# Side-chain recognition between a minibinder and a Clostridium RelE/ParE toxin

The target was a RelE/ParE family toxin from a type II toxin-antitoxin system of Clostridium. Its binding site was largely helical, with a hydrophobic stretch between two glutamates and a strand along one edge.

Target sequence: MQNTITYSPHYNKKINKIFDDLECISTARMARFLKSYINAIETITIYANSSSNPNEKRLQMLNYKFKFFDEYVLIYRISNSNIIKMRDIYSQNENYQEYI

Starting minibinder, 90 residues: MTRPERVKAKVEILIDIVDATPVPSRDTLEFMLSYAGNIGDAIREVQETARRNGGTEEDRRLIRESIVLYNDLLRKLEALKRRVDAAEAQ

In silico complex, binder last:
Amino acid sequence: MQNTITYSPHYNKKINKIFDDLECISTARMARFLKSYINAIETITIYANSSSNPNEKRLQMLNYKFKFFDEYVLIYRISNSNIIKMRDIYSQNENYQEYI
Amino acid sequence: MTRPERVKAKVEILIDIVDATPVPSRDTLEFMLSYAGNIGDAIREVQETARRNGGTEEDRRLIRESIVLYNDLLRKLEALKRRVDAAEAQ
Repeated sequence: MQNTITYSPHYNKKINKIFDDLECISTARMARFLKSYINAIETITIYANSSSNPNEKRLQMLNYKFKFFDEYVLIYRISNSNIIKMRDIYSQNENYQEYI
Repeated sequence: MTRPERVKAKVEILIDIVDATPVPSRDTLEFMLSYAGNIGDAIREVQETARRNGGTEEDRRLIRESIVLYNDLLRKLEALKRRVDAAEAQ
């Protein structure tokens, strides 16, 4: 059973900014990101529940998951058995759990 | 790298990813299609810049090569979509 991912407008703005920033650094950096990102999306669509759980109990009860890829973390929540809501993306170096 | 060089590299990168992903999820396919649209826009931008400002012969060559590769990419994406549609029908 494959999951369906929906993307927030906030997420779309952030992913586009990451694309722009990485392109300015180098083609190789952009390629590494794209390959890792696509692999992360594929993993989430098949194994949504296998990603890391947040430390905060409130987020655990809301079915939030953290998927680490490259130098980033995808933050999504599992809404029901087939639907994933992609909420945000952060650098792993950020205090991302404090912002959600 | 110059802008025409970067644009050609973006086409080549997406081609490699499409070739490596024979039956992606629907969500991955939609991402690939969206990114291909962005590449198309980038090709048009470098073409217009070269027309307006006078591009080098190297720039014109890279743009021509990017267009050939981009058309190949679009054919590969059409084939990929057919495989995804077929897999979902199973």

Initially, Lys10 in the binder's first helix formed a salt bridge with target Glu23. Binder Ser25 and Thr28 hydrogen-bonded to target Glu42, while Phe31 and Tyr35 in the binder's second helix covered the hydrophobic stretch.

All structures and binding effects here, however plausible, were computed rather than measured. Each candidate was made by replacing binder residues in the best design so far, and was compared with that design.

## 1. I17S and D27P

Together, I17S and D27P greatly increased predicted affinity. Near the start of the second helix, Pro27 kept the aspartate's contact with target Ile5 and added target Thr45. In the first helix, Ser17 surrendered most of isoleucine's packing against target Leu34, Lys35 and Ile38, but binder Ile13, Phe31 and Met32 each gained a hydrophobic contact. Proline often suits a helix's first turn and may have fitted this edge better than a carboxylate, although neither replacement was tested alone. Both were carried forward.

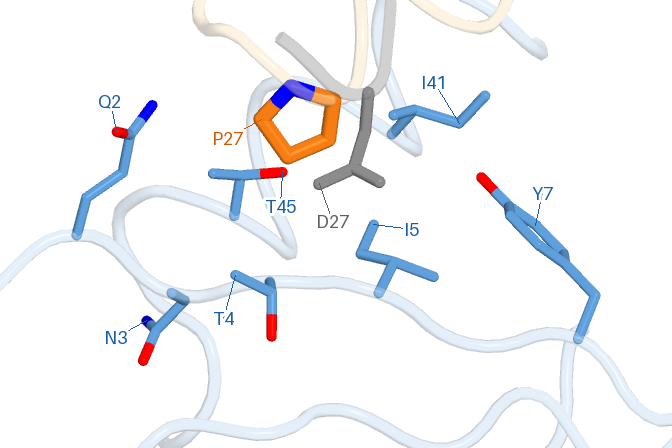
D27P is shown near target Ile5, Ile41 and Thr45, with the old side chain gray, the new one orange and target residues blue. Throughout, dashed lines are the polar contacts of just the one model drawn; a bond that most other predictions lack is treated as absent in the text.

## 2. R6Y and E88Y

The candidate carrying R6Y and E88Y ranked lower and was dropped. In the first helix, Tyr6 still touched target Glu23 but could not reproduce arginine's salt bridge. Tyr88, in the third helix, gained a hydrogen bond to target Gln2, which the glutamate had only grazed. Losing the Arg6 charge pair may have outweighed that gain, even though binder Arg3 formed its own bridge to target Glu23.

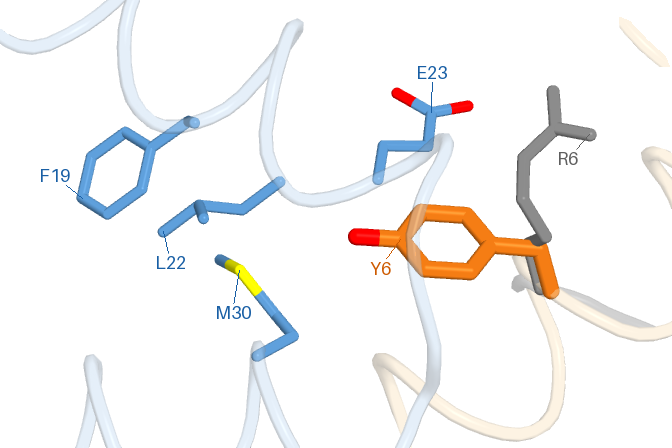
R6Y is shown with target Phe19, Leu22, Glu23 and Met30.

## 3. S25T

The single replacement S25T was predicted to be advantageous and was kept. This loop residue preserved serine's hydrogen bonds to target Glu42 and its contact with target Thr45, while adding packing against target Glu42 and Ile46. Threonine's extra methyl group probably filled spare room without sacrificing the hydroxyl.

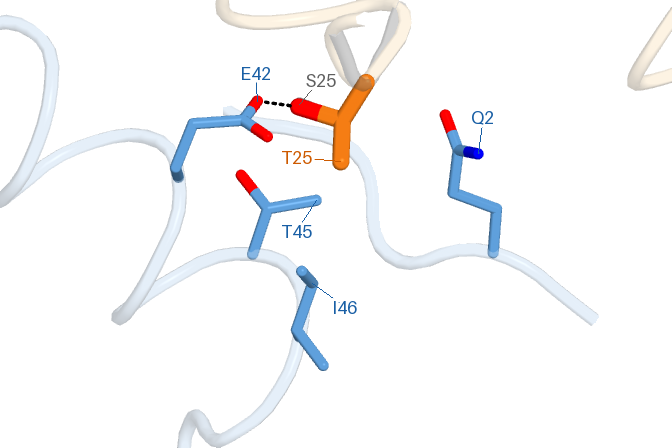
S25T appears beside target Glu42, Thr45 and Ile46.

## 4. I13V, P27I and T28E

Predicted affinity decreased sharply with I13V, P27I and T28E, and the candidate was discarded. No reliable binding arrangement emerged, so only the former contacts offered clues. Binder Ile13 had touched target Ala31 and Leu34, Pro27 had rested against the target's strand, and Thr28 had hydrogen-bonded to target Glu42. Placing another glutamate beside that acid plausibly caused repulsion.

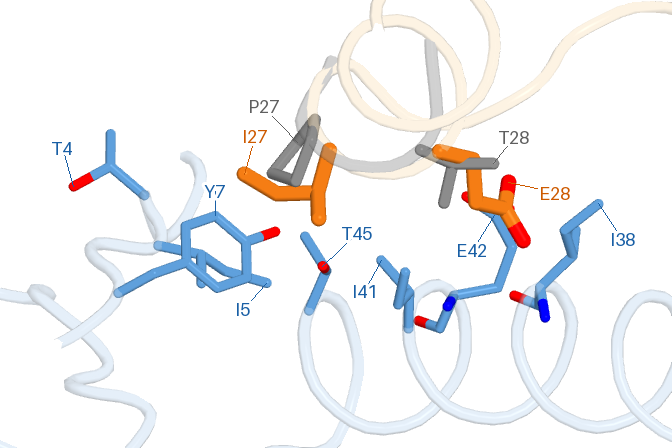
P27I and T28E are overlaid on the earlier design's pose, near target Ile5, Glu42 and Thr45.

## 5. K10Y, P24N and F31S

Combining K10Y, P24N and F31S was predicted to be severely damaging, and none was retained. The binder could not be placed with confidence. Its loop residue Pro24 had been peripheral, but Lys10 had paired with target Glu23, and Phe31 had contacted target Phe19, Leu34, Tyr37, Ile38 and Ile41. Removing both a charge and a large hydrophobic ring probably undermined two parts of the interface.

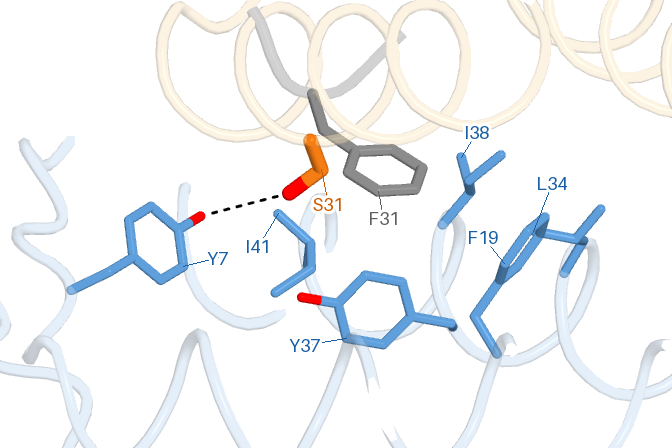
F31S is shown among target Phe19, Leu34, Tyr37, Ile38 and Ile41.

## 6. R6H, T25S and F31V

With R6H, T25S and F31V, the candidate ranked far lower and was set aside. His6 scarcely reached target Glu23, and Ser25 kept a hydrogen bond to target Glu42 but lost threonine's packing. Of phenylalanine's partners, Val31 retained only target Tyr37 and Ile41. Valine seemed too small to span this patch, though all three positions lost contacts.

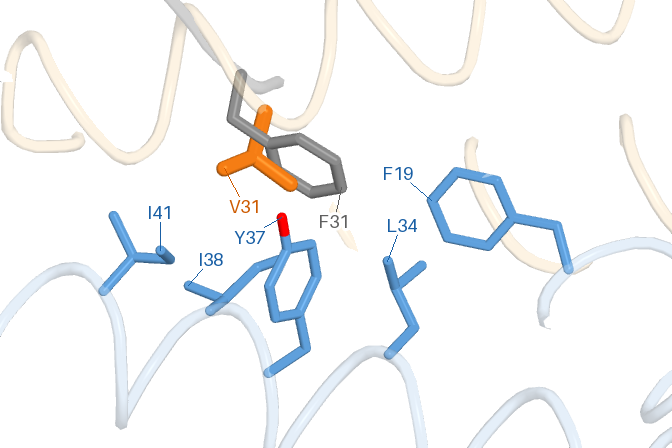
F31V appears with target Phe19, Leu34, Tyr37, Ile38 and Ile41.

## 7. R6Q, T28N and F31R

R6Q, T28N and F31R brought a large decrease in predicted affinity and were rejected. The modelled complex was too uncertain to interpret. Glutamine removed the charge that had paired with target Glu23, and asparagine altered a hydrogen-bonding partner of target Glu42. Arginine at binder position 31 would presumably have been costly to bury where phenylalanine had sat.

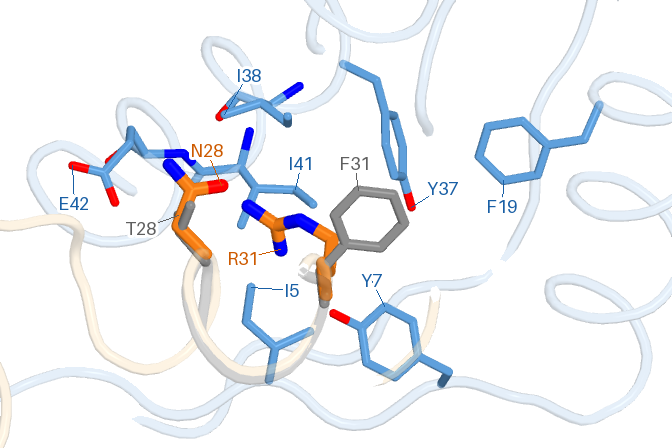
F31R and T28N are superimposed on the earlier design's pose, with target Phe19, Tyr37, Ile38 and Glu42.

## 8. K10L and Y35M

The pair K10L and Y35M ranked lower than the best design so far, which stood. Leu10 touched target Glu23 and Met30, but the salt bridges from both binder Lys10 and Arg6 disappeared, with Arg6 instead bonding to the backbone of target Glu23. Met35 kept tyrosine's contacts with target Phe19 and Leu34 but not Met30. Lost charge pairing, the missing ring or both could have been responsible.

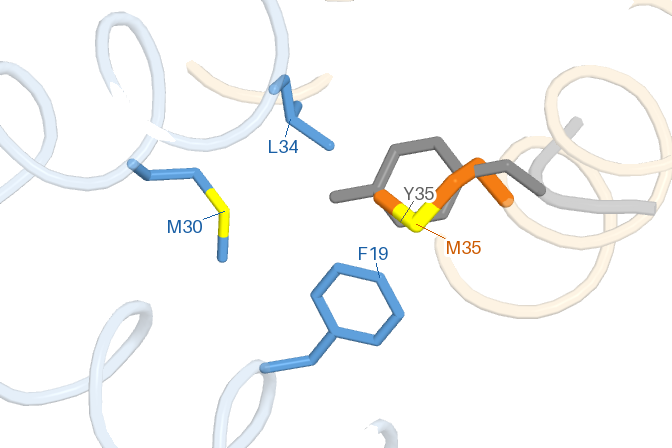
Y35M is shown against target Phe19, Met30 and Leu34.

## 9. S17T, T28D and E88D

The replacements S17T, T28D and E88D were predicted to be highly damaging and went no further. No dependable pose was found. Binder Ser17 and Glu88 had only brushed the target, whereas Thr28 had hydrogen-bonded to target Glu42. As in candidate 4, repulsion between neighbouring acids was a reasonable but unisolated explanation.

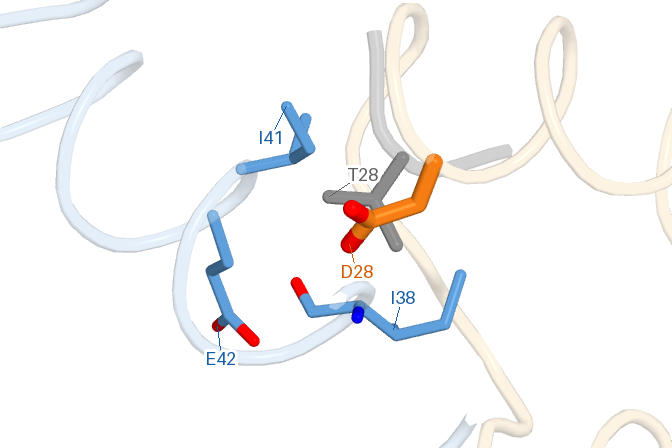
T28D appears next to target Ile38, Ile41 and Glu42.

## 10. E12Q

E12Q was predicted to be tolerated, leaving the ranking about the same. Neither side chain at this first-helix position made steady contact with the target, so its charge apparently mattered little. The best design so far kept Glu12.

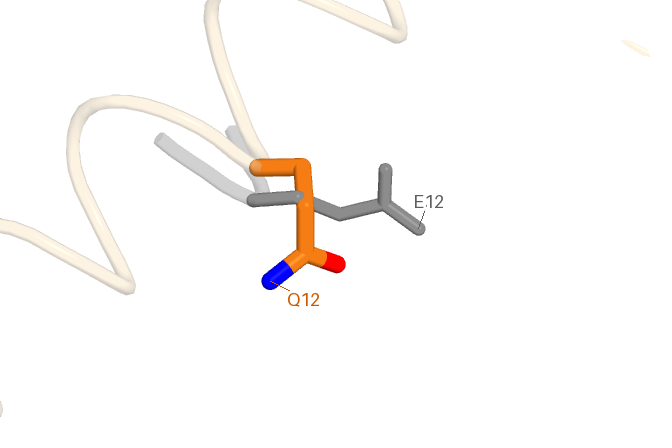
E12Q is shown with no target residue close enough to draw.

## 11. T25D and P27V

A steep decrease in predicted affinity followed T25D and P27V, and neither was adopted. The binder's placement became uncertain. Aspartate replaced the threonine that had bonded to target Glu42, probably setting like charges together. Valine may also have changed the helix start where proline had met target Ile5 and Thr45.

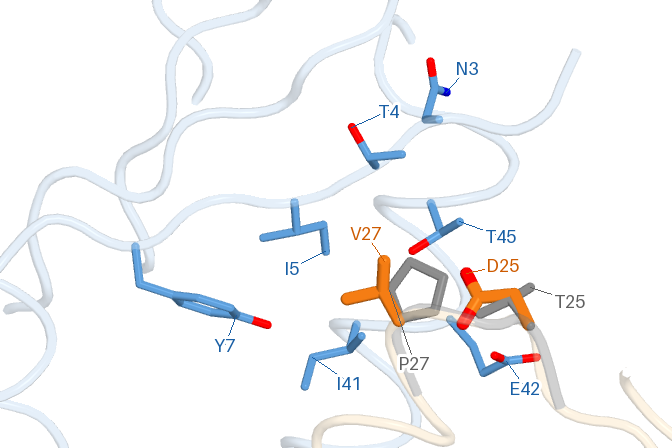
T25D and P27V are laid over the earlier design's pose, beside target Ile5, Glu42 and Thr45.

## 12. S17I, L33M and Y35F

The candidate with S17I, L33M and Y35F ranked higher and became the best design so far. Restored Ile17 again lay against target Leu34, Lys35 and Ile38. Phe35 kept target Phe19 and Leu34 as partners, while target Met30 now met binder Lys10 instead. Position 33, in the second helix, had no lasting target contact before or after.

Renewed hydrophobic coverage by Ile17 was a plausible contributor, suggesting that candidate 1 may have advanced despite I17S, but the three effects could not be separated.

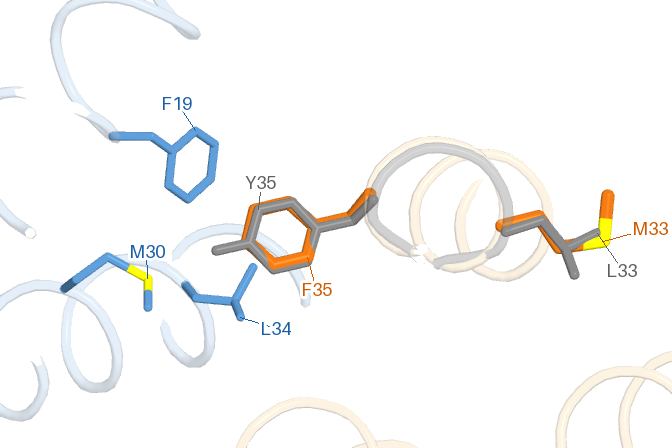
Y35F and L33M are shown with target Phe19, Met30 and Leu34.

## 13. R6H, I13Y and T28F

Introducing R6H, I13Y and T28F greatly decreased predicted affinity, so they were abandoned. No convincing complex resulted. Binder Ile13 had sat against target Ala31, where tyrosine may have been too bulky. The other replacements removed the arginine and threonine that had engaged target Glu23 and Glu42.

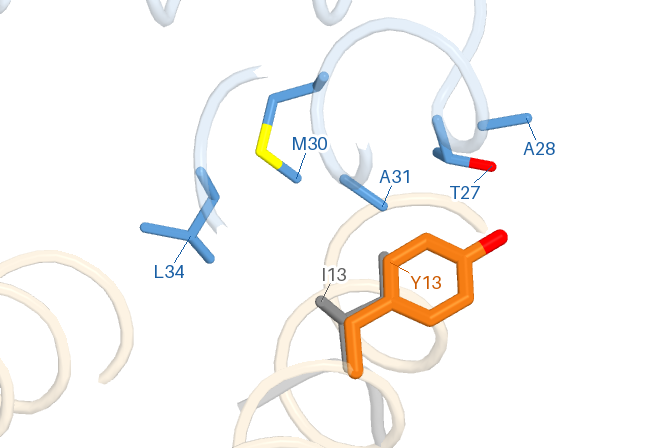
I13Y is overlaid on the earlier design's pose, near target Thr27, Ala31 and Leu34.

## 14. R26Q, P27E and M32R

The second-helix replacements R26Q, P27E and M32R ranked far lower together and were not kept. The binding geometry was again unresolved. Binder Arg26 had hardly met the target, but Pro27 and Met32 had covered target Ile5 and Ile38, respectively. Charged groups were probably poor partners for these nonpolar side chains.

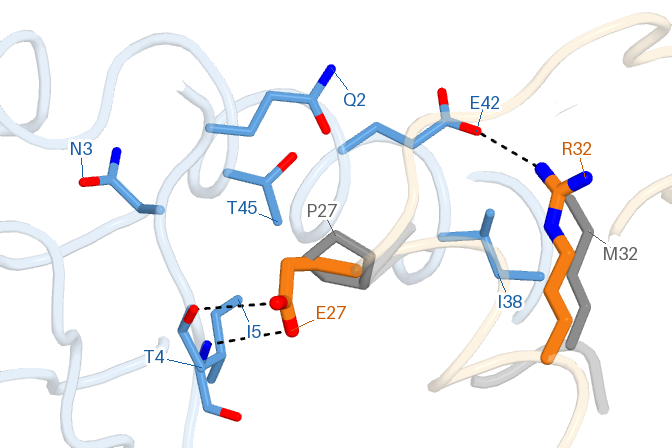
P27E and M32R appear with target Ile5, Ile38, Glu42 and Thr45.

## 15. T25S, T28V and F35Y

Predicted affinity decreased with T25S, T28V and F35Y, leaving the best design so far unchanged. Val28 nestled against target Ile38, Ile41 and Glu42 but lost threonine's hydrogen bonds to that glutamate's side chain and backbone. Ser25 no longer reached target Ile46, while Tyr35 kept phenylalanine's partners. Because valine resembles threonine in shape, the result suggested a role for the hydroxyl, although reversing the favorable S25T could also have explained it.

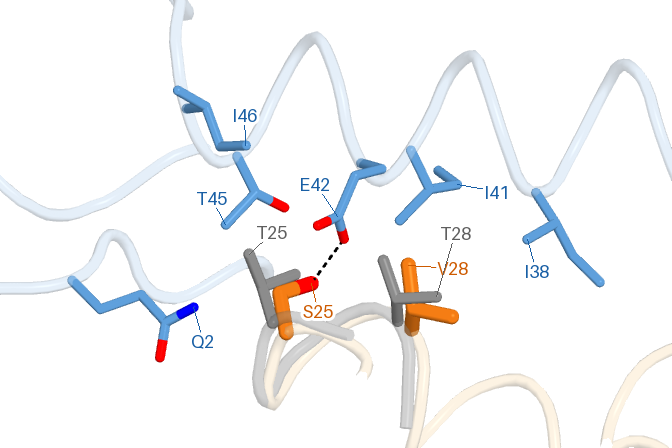
T25S and T28V are shown near target Ile38, Glu42, Thr45 and Ile46.

## 16. R6Y, P24K and F35M

R6Y, P24K and F35M were jointly predicted to be very damaging and were discarded. Tyr6 kept contact with target Thr27 but lost the salt bridge to target Glu23, and Met35 touched target Leu34 but no longer Phe19. Binder Ala9, Lys10 and Phe31 also lost contacts. A new backbone hydrogen bond between binder Lys24 and target Glu42 apparently could not compensate.

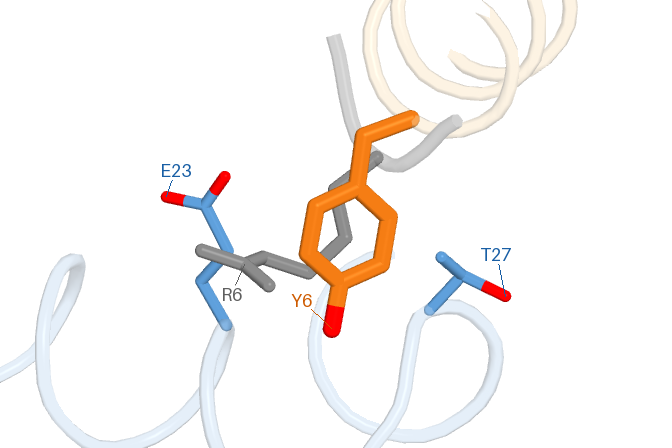
R6Y appears beside target Glu23 and Thr27.

## What the target favored

The best design overall was candidate 12, which ranked far higher than the start and had a confidently predicted interface. It carried S25T, D27P, L33M and Y35F, with position 17 returned to isoleucine.

Final sequence: MTRPERVKAKVEILIDIVDATPVPTRPTLEFMMSFAGNIGDAIREVQETARRNGGTEEDRRLIRESIVLYNDLLRKLEALKRRVDAAEAQ

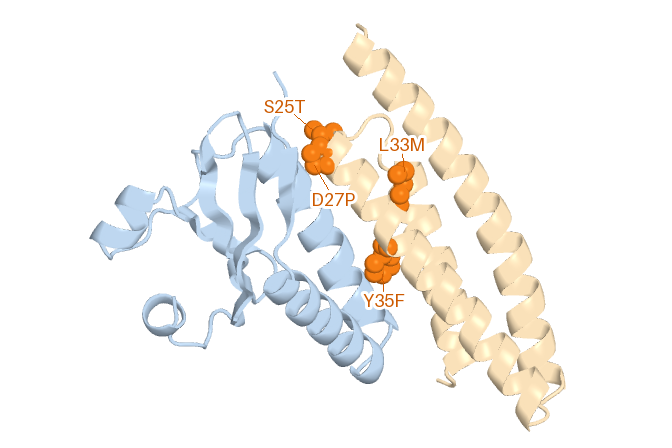
The final complex is shown with the target pale blue, the binder pale orange and side chains differing from the start as orange spheres.

The predictions favored a hydrophobic centre flanked by polar contacts, although most preferences were inferred from combined replacements. Centrally, binder Phe31 spanned target Phe19, Leu34, Tyr37, Ile38 and Ile41, supported by binder Ile13, Ile17, Met32 and an aromatic ring at position 35. On one flank, positively charged Arg6 and Lys10 paired with target Glu23. On the other, the small hydroxyl-bearing Thr25 and Thr28 engaged target Glu42, while Pro27 covered target Ile5 and Thr45. Only S25T improved the ranking in isolation.

The predictions disfavored candidates with acids at binder positions 25 or 28, small or charged residues at 31, or no positive charge at 6 or 10. They also argued against a bulky ring at 13 or 28, methionine at 35, and charges at 27 or 32, which faced the target's isoleucines.